Client: The target is a rubredoxin-like domain-containing protein from Desulfarculaceae.

Target sequence: MSQVPQAHLQEAFLQASLSQARLEMFAQQARSRQRPREAELYDALAASLKVHVRRFLMLMRGKLGDIAANLGETRDEMLPGLLQGYAELVAQADQAGRRVDGTALDQSAQVAQRQGELAQALTEGGQEAGPYLVCSICGWLATGSAPERCPVCGAVHEKFQPIA

Starting minibinder: MTPEEIEEVKMRLNLGMGAVVRNTPVSKPNPKLYELVDALHEAETEEEVREVIRKFKEFAKEHGIDFEKIMQ

Predicted complex (target, then binder):
């Protein structure tokens, strides 16, 4: 019976993670709509849930390892799983005639492939490490400096944001 | 349109333009496409977004792209 709490921890982790992501968007919207009190609440709720997300992950066996294990899991399981999952969803969107959905999922697949390249480069000891810059439009990742145009969505280099 | 509706339309237009970017070789740049991408990202009002839509439809027609299909 020692494994039963792990299923419940996985469920709690997923629910808290999804709620945190939604609250971050709510805060962004409230700020853009000049609703600072609502934005402050949403930020506080998201920060509170982040504490729970961290604690649930730390309690789940095999889900947070040492540095090398986490890089290995990222490179070998997490990012390939995202890439494959997005590719399957693109096929489903195409079959349903939902082209815009399919384009969004295909961009996520292109980004996941790039994410995998960076994880592999770090594993190999390459000098691809930071600063990382993220395309604020589609999420594609650059290292060192932004390209003139994002190769996924065509956004100009000013749309790239450094990751502190 | 509400600000939320503008944001959604812009996101859908960005994805439509991204479908064209996906099929455009980097070695064969299209300055009109990049001008549209930039104009979309800078658009803030319903009027500005509608002008981007008009120009993107015109671009699609010029290049044999079925606008309605890529925006499904």
């Amino acid at each position: 019976m020692s494994q039963v709490p792990q299923a419940h921890l996985q469920e709690a982790f997923l629910q808290a993670s999804l709620s945190q992501a939604r609250l971050e968007m709510f805060a962004q919207q409230a700020r853009s709509r000049q609703r600072p009190r609502e934005a402050e609440l949403y930020d506080a709720l998201a920060a509170s849930l982040k504490v729970h997300v961290r604690r649930f992950l730390m309690l789940m066996r095999g889900k947070l390892g040492d540095i090398a294990a986490n890089l290995g899991e990222t490179r070998d399981e997490m990012l390939p799983g995202l890439l494959q999952g997005y590719a399957e969803l693109v096929a489903q969107a195409d079959q349903a005639g939902r082209r815009v959905d399919g384009t969004a999922l295909d961009q996520s697949a292109q980004v996941a492939q790039r994410q995998g390249e960076l994880a592999q480069a770090l594993t190999e000891g390459g000098q691809e490490a930071g600063p990382y810059l993220v395309c604020s439009i589609c999420g594609w990742l650059a290292t060192g400096s932004a390209p003139e145009r994002c190769p996924v969505c065509g956004a100009v280099h000013e749309k790239f944001q450094p990751i502190a | 349109m509400t600000p939320e509706e503008i944001e959604e339309v812009k996101m859908r237009l960005n994805l439509g333009m991204g479908a064209v970017v996906r099929n455009t070789p980097v070695s064969k740049p299209n300055p009109k496409l990049y001008e549209l991408v930039d104009a979309l990202h800078e658009a803030e009002t319903e009027e500005e977004v509608r002008e981007v839509i008009r120009k993107f439809k015109e671009f699609a027609k010029e290049h044999g792209i079925d606008f309605e299909k890529i925006m499904q």

Consultant: Every structure and binding outcome here is computed, not measured.

Client: How does K69W in the binder change affinity for the target?

Consultant: It probably raises it. Lys69, in helix 4, puts a positive charge beside the target's Arg99, whereas tryptophan rests against that arginine. Trading repulsion for a broad contact surface likely explains the gain. This becomes the working design.

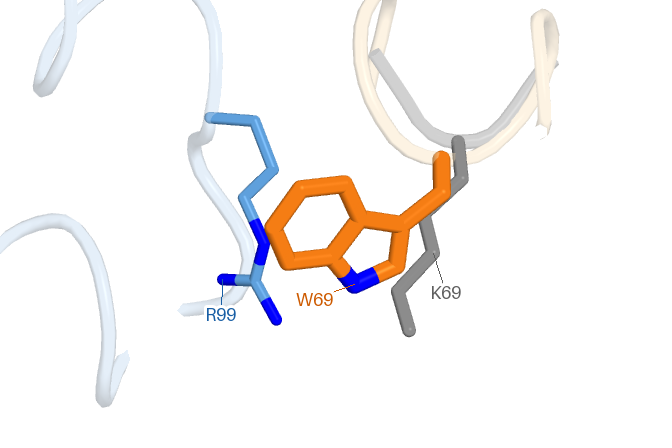
K69W beside target Arg99, with the old side chain gray, the new one orange and target residues blue. Here and below, any dashes link polar atoms that lie close in one sampled model; the text goes by what most predictions agree on, which may be fewer bonds.

Client: Is it correct that R22E, V37L and E51K together outperform the working design?

Consultant: No, they are predicted to do far worse, with no reliable binding arrangement. Arg22, in helix 1, forms a salt bridge with the target's Asp106 and a hydrogen bond to its Gln110, so glutamate could bring repulsion. That is only a suspicion, since the marginal Val37 and noncontacting Glu51 also change.

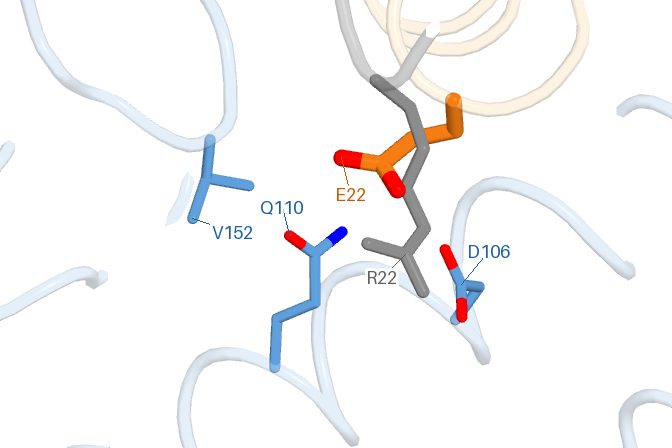
R22E laid onto the earlier design's pose, with target Asp106, Gln110 and Val152.

Client: Does E4K with M71L sacrifice binding strength?

Consultant: Yes, predicted strength drops. Glu4, in helix 1, pairs with the target's Arg33, which lysine only grazes, and position 71 gives up a faint contact with target Val100. The lost charge pairing is a plausible cause, though contacts also shift elsewhere.

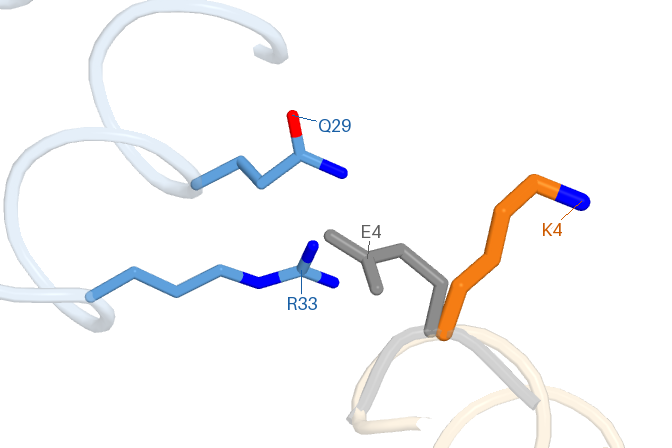
E4K with target Gln29 and Arg33.

Client: Quick sanity check on V21F, V37Y and Q72Y: gain, loss, or wash?

Consultant: A large predicted loss, with no trustworthy pose. Val21 lies against the target's Cys153 and Gly154, Val37 brushes the same loop, and the terminal Gln72 makes backbone hydrogen bonds with target Arg99 and Val100. Aromatic rings may crowd these places, but their effects cannot be separated.

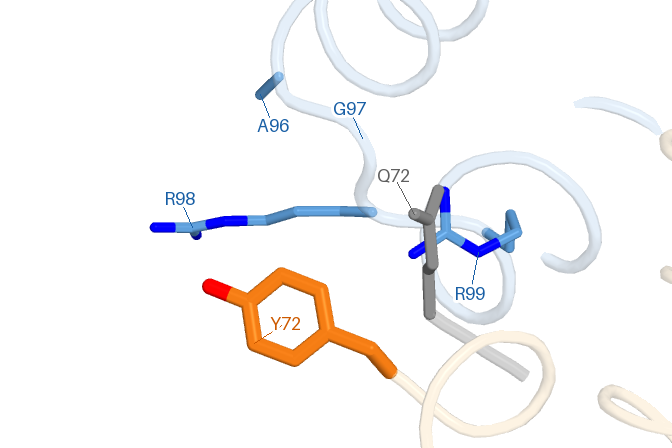
Q72Y with target Ala96, Gly97, Arg98 and Arg99.

Client: Would you expect M17F, N23F and Q72N to help the binder engage the target?

Consultant: Yes, they are predicted to help. Position 23, in helix 1, goes from no lasting contact to laying a ring against the target's Asp94 and Arg99. Asn72 keeps the backbone bonds and adds a hydrogen bond to the backbone of target Gly97. Phe17 stays out of contact, while the binder's Arg22 gains a salt bridge with Asp94. Either the ring at 23 or the new bonds could contribute, and all three substitutions are kept.

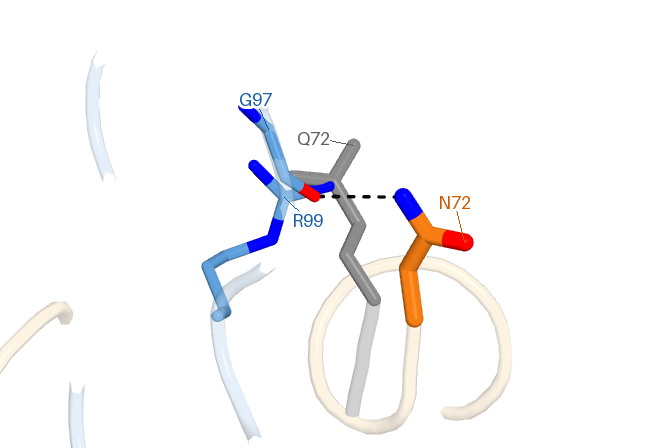
Q72N with target Gly97 and Arg99.

Client: How do E4L, F23L and Y34M change affinity?

Consultant: They probably lower it. Leu4 still touches the target's Gln29 but loses the hydrogen bond to Ser32 and the salt bridge with Arg33. Leu23 keeps target Arg99 but not Asp94, and Met34, like tyrosine, meets target Arg149. The losses at 4 and 23 both seem plausible causes.

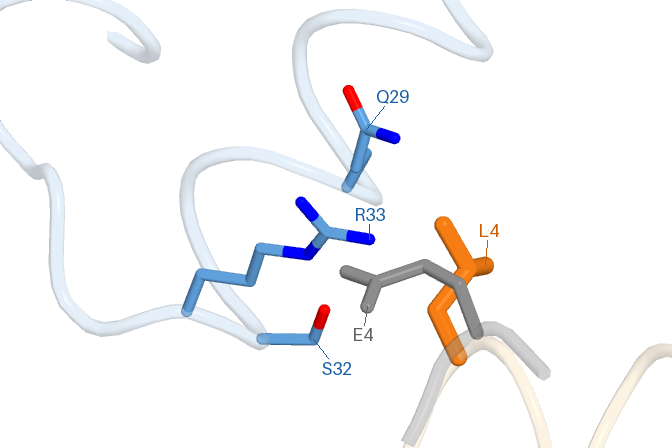
E4L with target Gln29, Ser32 and Arg33.

Client: Is it correct that W69I outperforms the working design?

Consultant: No, it underperforms in the prediction. Isoleucine still touches the target's Arg99, but the hydrogen bond from the binder's backbone disappears. Hydrophobicity alone seems insufficient, perhaps because a flat ring suits arginine better than a short, branched chain.

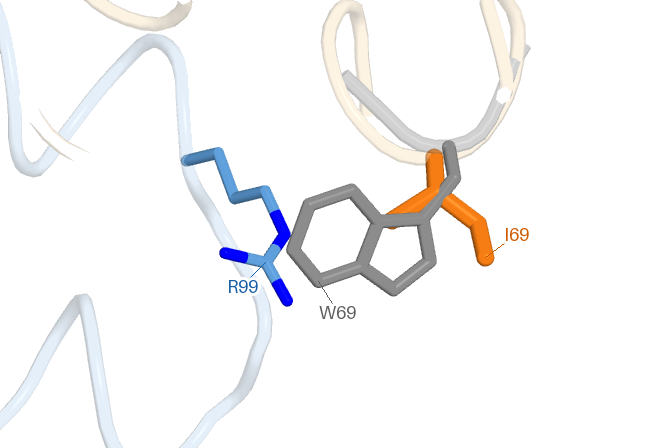
W69I with target Arg99.

Client: Does D38E with N72T sacrifice binding strength?

Consultant: Yes, a great deal, by prediction. In helix 2, Glu38 preserves the salt bridge with the target's Arg149 and adds contact with Val156. Thr72, however, only skims target residues Gly97 to Val100, losing the hydrogen bonds of Asn72. That makes the loosened terminus the likelier culprit.

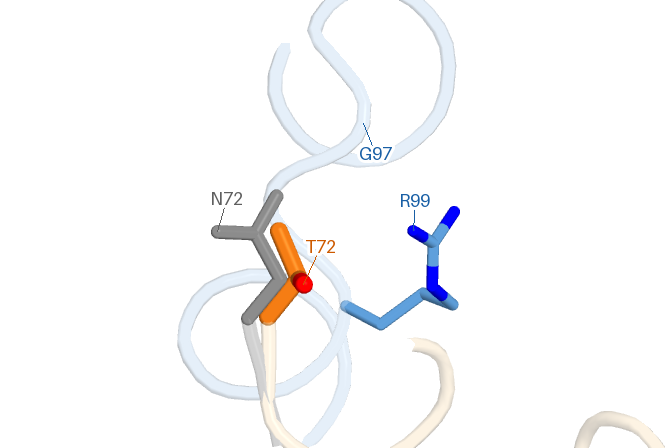
N72T with target Gly97 and Arg99.

Client: Quick check on F23I: gain, loss, or wash?

Consultant: A large computed loss. Phenylalanine covers the target's Asp94 and Arg99, while isoleucine makes no lasting contact. The binder's Arg22 also loses its bridge to Asp94, and its Glu4 loses target Gln29 and Ser32. As the only substitution, this suggests the ring helps seat all of helix 1.

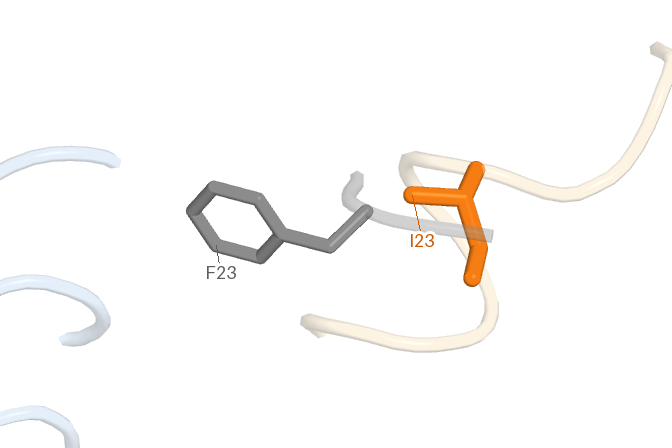
F23I with the old binder laid onto the new pose, and no target residue close enough to draw.

Client: Would you expect L15W and G18T to help engagement?

Consultant: No, they should hinder it severely in the model. Leu15, in helix 1, nestles against the target's Val100, Thr103 and Ala104. Tryptophan loses Thr103, which Thr18 now contacts where glycine hardly did, and both new residues hydrogen-bond to target Gln107. These contacts do not explain the drop, though added bulk might strain a close fit.

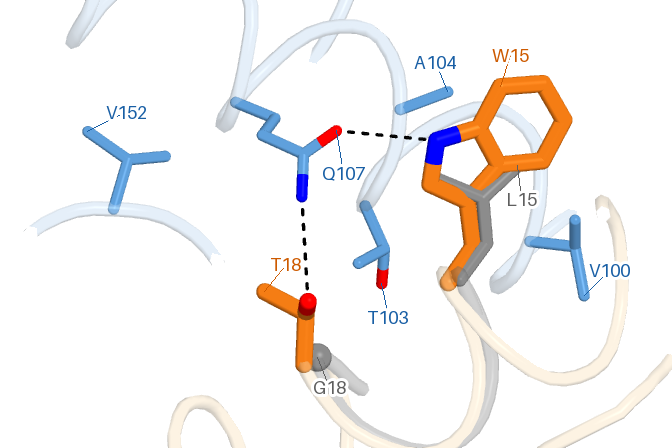
L15W and G18T with target Val100, Thr103, Ala104, Gln107 and Val152.

Client: How does W69E change affinity?

Consultant: It probably lowers it sharply. Glutamate forms a salt bridge with the target's Arg99, but tryptophan's packing and the backbone hydrogen bond are gone. With lysine, isoleucine and glutamate all trailing tryptophan, this site appears to value aromatic surface over charge pairing.

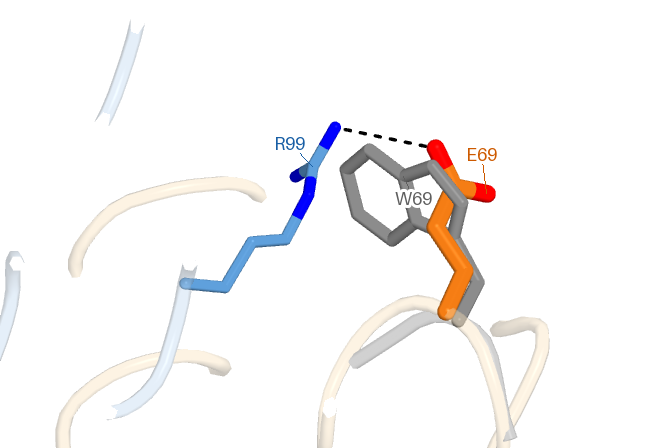
W69E with target Arg99.

Client: Is it correct that E4D with H41L outperforms the working design?

Consultant: Correct, it is predicted to bind better. The shorter Asp4 keeps the links to the target's Ser32 and Arg33, gives up Gln29 and adds a backbone hydrogen bond to Ser32. The binder's Thr2 and Glu5 now engage Arg33 too. In helix 2, Leu41 meets target Ile137, Ala155 and Lys159 as histidine did, and may suit their nonpolar surfaces better. Both carry forward, with the credit unresolved.

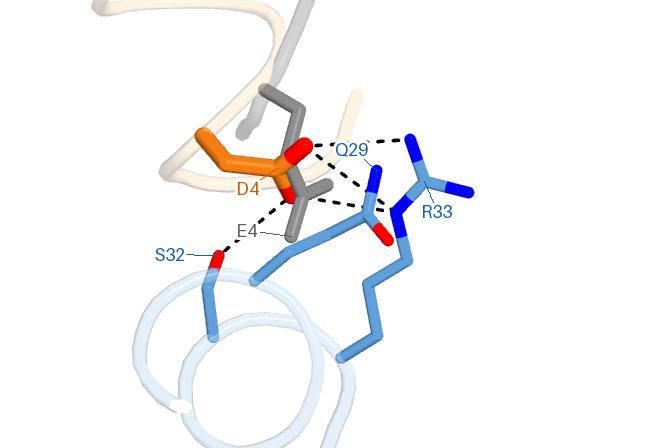
E4D with target Gln29, Ser32 and Arg33.

Client: Does V37W with I70V sacrifice binding strength?

Consultant: Yes, the predicted sacrifice is large. Trp37 presses on the target's Cys153, which valine only brushed, while position 70 stays marginal. The binder's Lys28, Tyr34 and Leu41 lose their respective contacts with target Pro151, Arg149 and Lys159, so the ring may wedge helix 2 away.

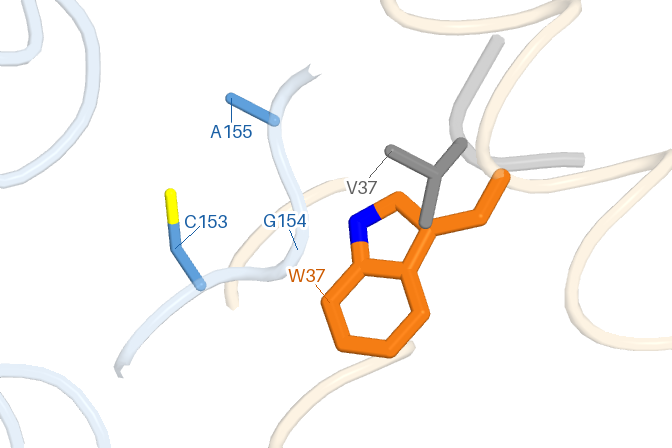
V37W with target Cys153, Gly154 and Ala155.

Client: Quick check on N14V, K28I and N72Y: gain, loss, or wash?

Consultant: A heavy predicted loss. Val14 makes firmer contact with the target's Ile137, but Ile28 drops lysine's hydrogen bond to the backbone of target Pro151. Tyr72 leans on target Gly97 and Arg98 without asparagine's hydrogen bonds. The added packing apparently cannot repay those polar losses.

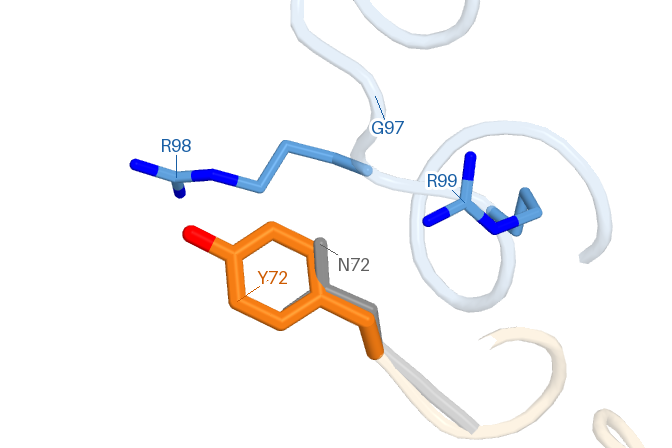
N72Y with target Gly97, Arg98 and Arg99.

Client: Would you expect N14M and K28R to help engagement?

Consultant: Yes, the prediction says they should. In helix 1, Met14 settles against the target's Ile137 and Cys153, which asparagine only grazed. Arg28, in a loop, trades the bond to target Pro151 for hydrogen bonds to the backbone of Val152 and Cys153, and also touches Cys153. A flexible nonpolar chain and a branched hydrogen-bond donor plausibly suit this region. Both join the working design.

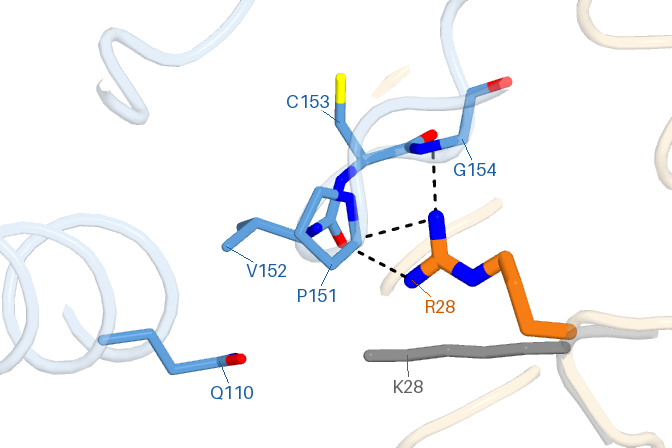
K28R with target Gln110, Pro151, Val152, Cys153 and Gly154.

Client: How do R12L and L41S change affinity?

Consultant: They probably lower it substantially. Position 12 only skims the target's Val100 either way. Ser41 gives up leucine's packing with target Ile137, Ala155 and Lys159, and the binder's Arg28 loses its bond to Cys153. Serine is likely too small and polar for this patch, though it is not isolated here.

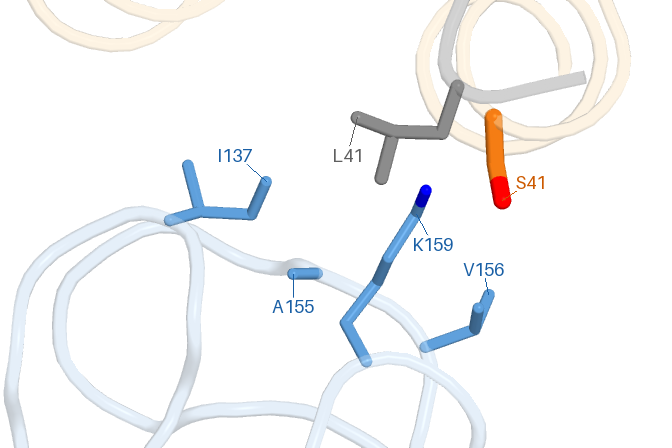
L41S with target Ile137, Ala155, Val156 and Lys159.

Client: Is it correct that D4E, Y34R and A39M together outperform the working design?

Consultant: No, they are predicted to underperform. Glu4 keeps the salt bridge with the target's Arg33 and regains Gln29, but loses the packing and backbone bond with Ser32. Arg34 still touches target Arg149 but brings a like charge, and position 39 remains out of contact. Repulsion or the looser hold on Ser32 could be responsible.

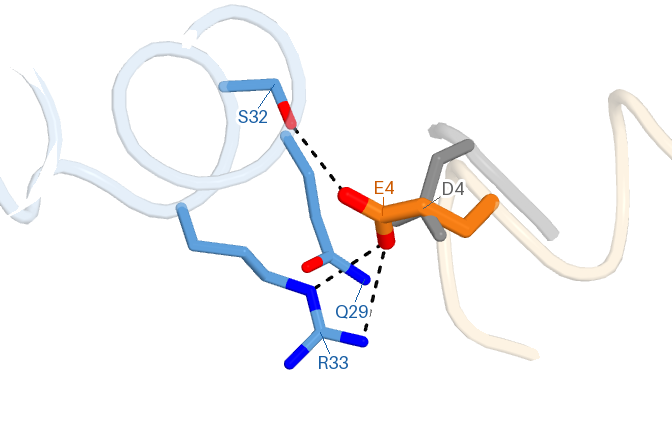
D4E with target Gln29, Ser32 and Arg33.

Client: Do T2I, A19M and F23E sacrifice binding strength?

Consultant: Yes, drastically in the prediction, which finds no dependable pose. Thr2 ordinarily touches the target's Arg33, and Ala19 lies near its Arg99 and Thr103. Glu23 removes the ring and could put an acid beside target Asp94. That fits the F23I result, though the other substitutions may contribute.

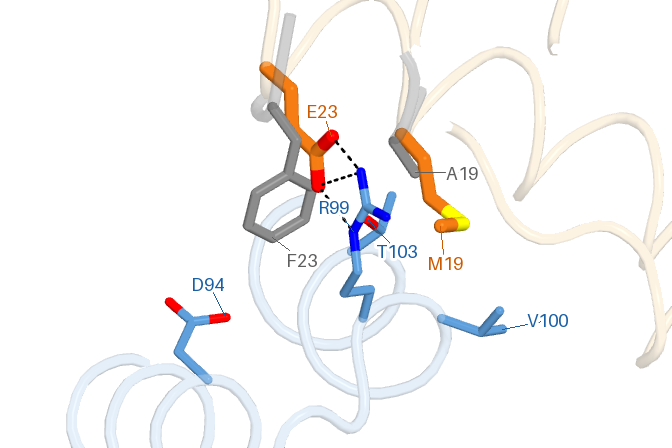
F23E and A19M with target Asp94, Arg99, Val100 and Thr103.

Client: Which design is best overall?

Consultant: The one carrying E4D, N14M, M17F, N23F, K28R, H41L, K69W and Q72N. It is predicted to bind far better than the start, with a confidently modelled interface.

Final sequence: MTPDEIEEVKMRLMLGFGAVVRFTPVSRPNPKLYELVDALLEAETEEEVREVIRKFKEFAKEHGIDFEWIMN

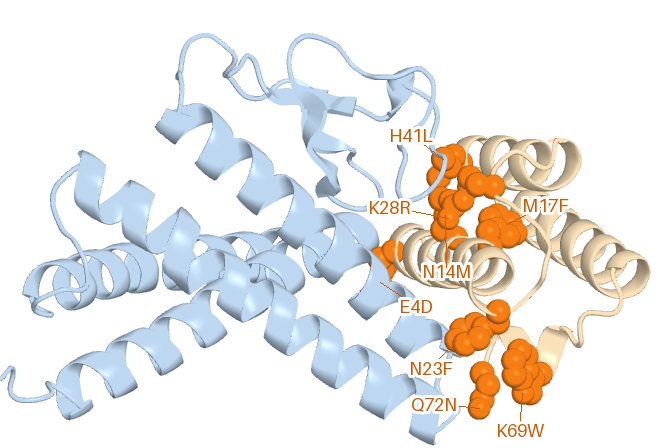
The final complex, with the target pale blue, the binder pale orange and side chains that differ from the start as orange spheres.

Client: What does this target want from a binder?

Consultant: The predictions most clearly favor aromatic rings against the target's Arg99, from the binder's Phe23 and Trp69, each supported by single substitutions.

The remaining preferences rest on combined changes. Nonpolar side chains of moderate size seem to suit the binder's core contacts: Leu15 against target Val100, Thr103 and Ala104, and Met14 and Leu41 around target Ile137. Charges pair up, with binder Asp4 at target Arg33, binder Asp38 at target Arg149 beside the binder's Tyr34, and binder Arg22 at target Asp94 and Asp106. The binder's Arg28 and Asn72 hydrogen-bond to backbone in the target's loops.

The predictions disfavor like charges facing each other, bulky additions at binder positions 15, 18 and 37, a small polar residue at 41, and replacements that break the hydrogen bonds at 28 or 72. Above all, they argue against giving up the ring at 23 or 69, even for a salt bridge.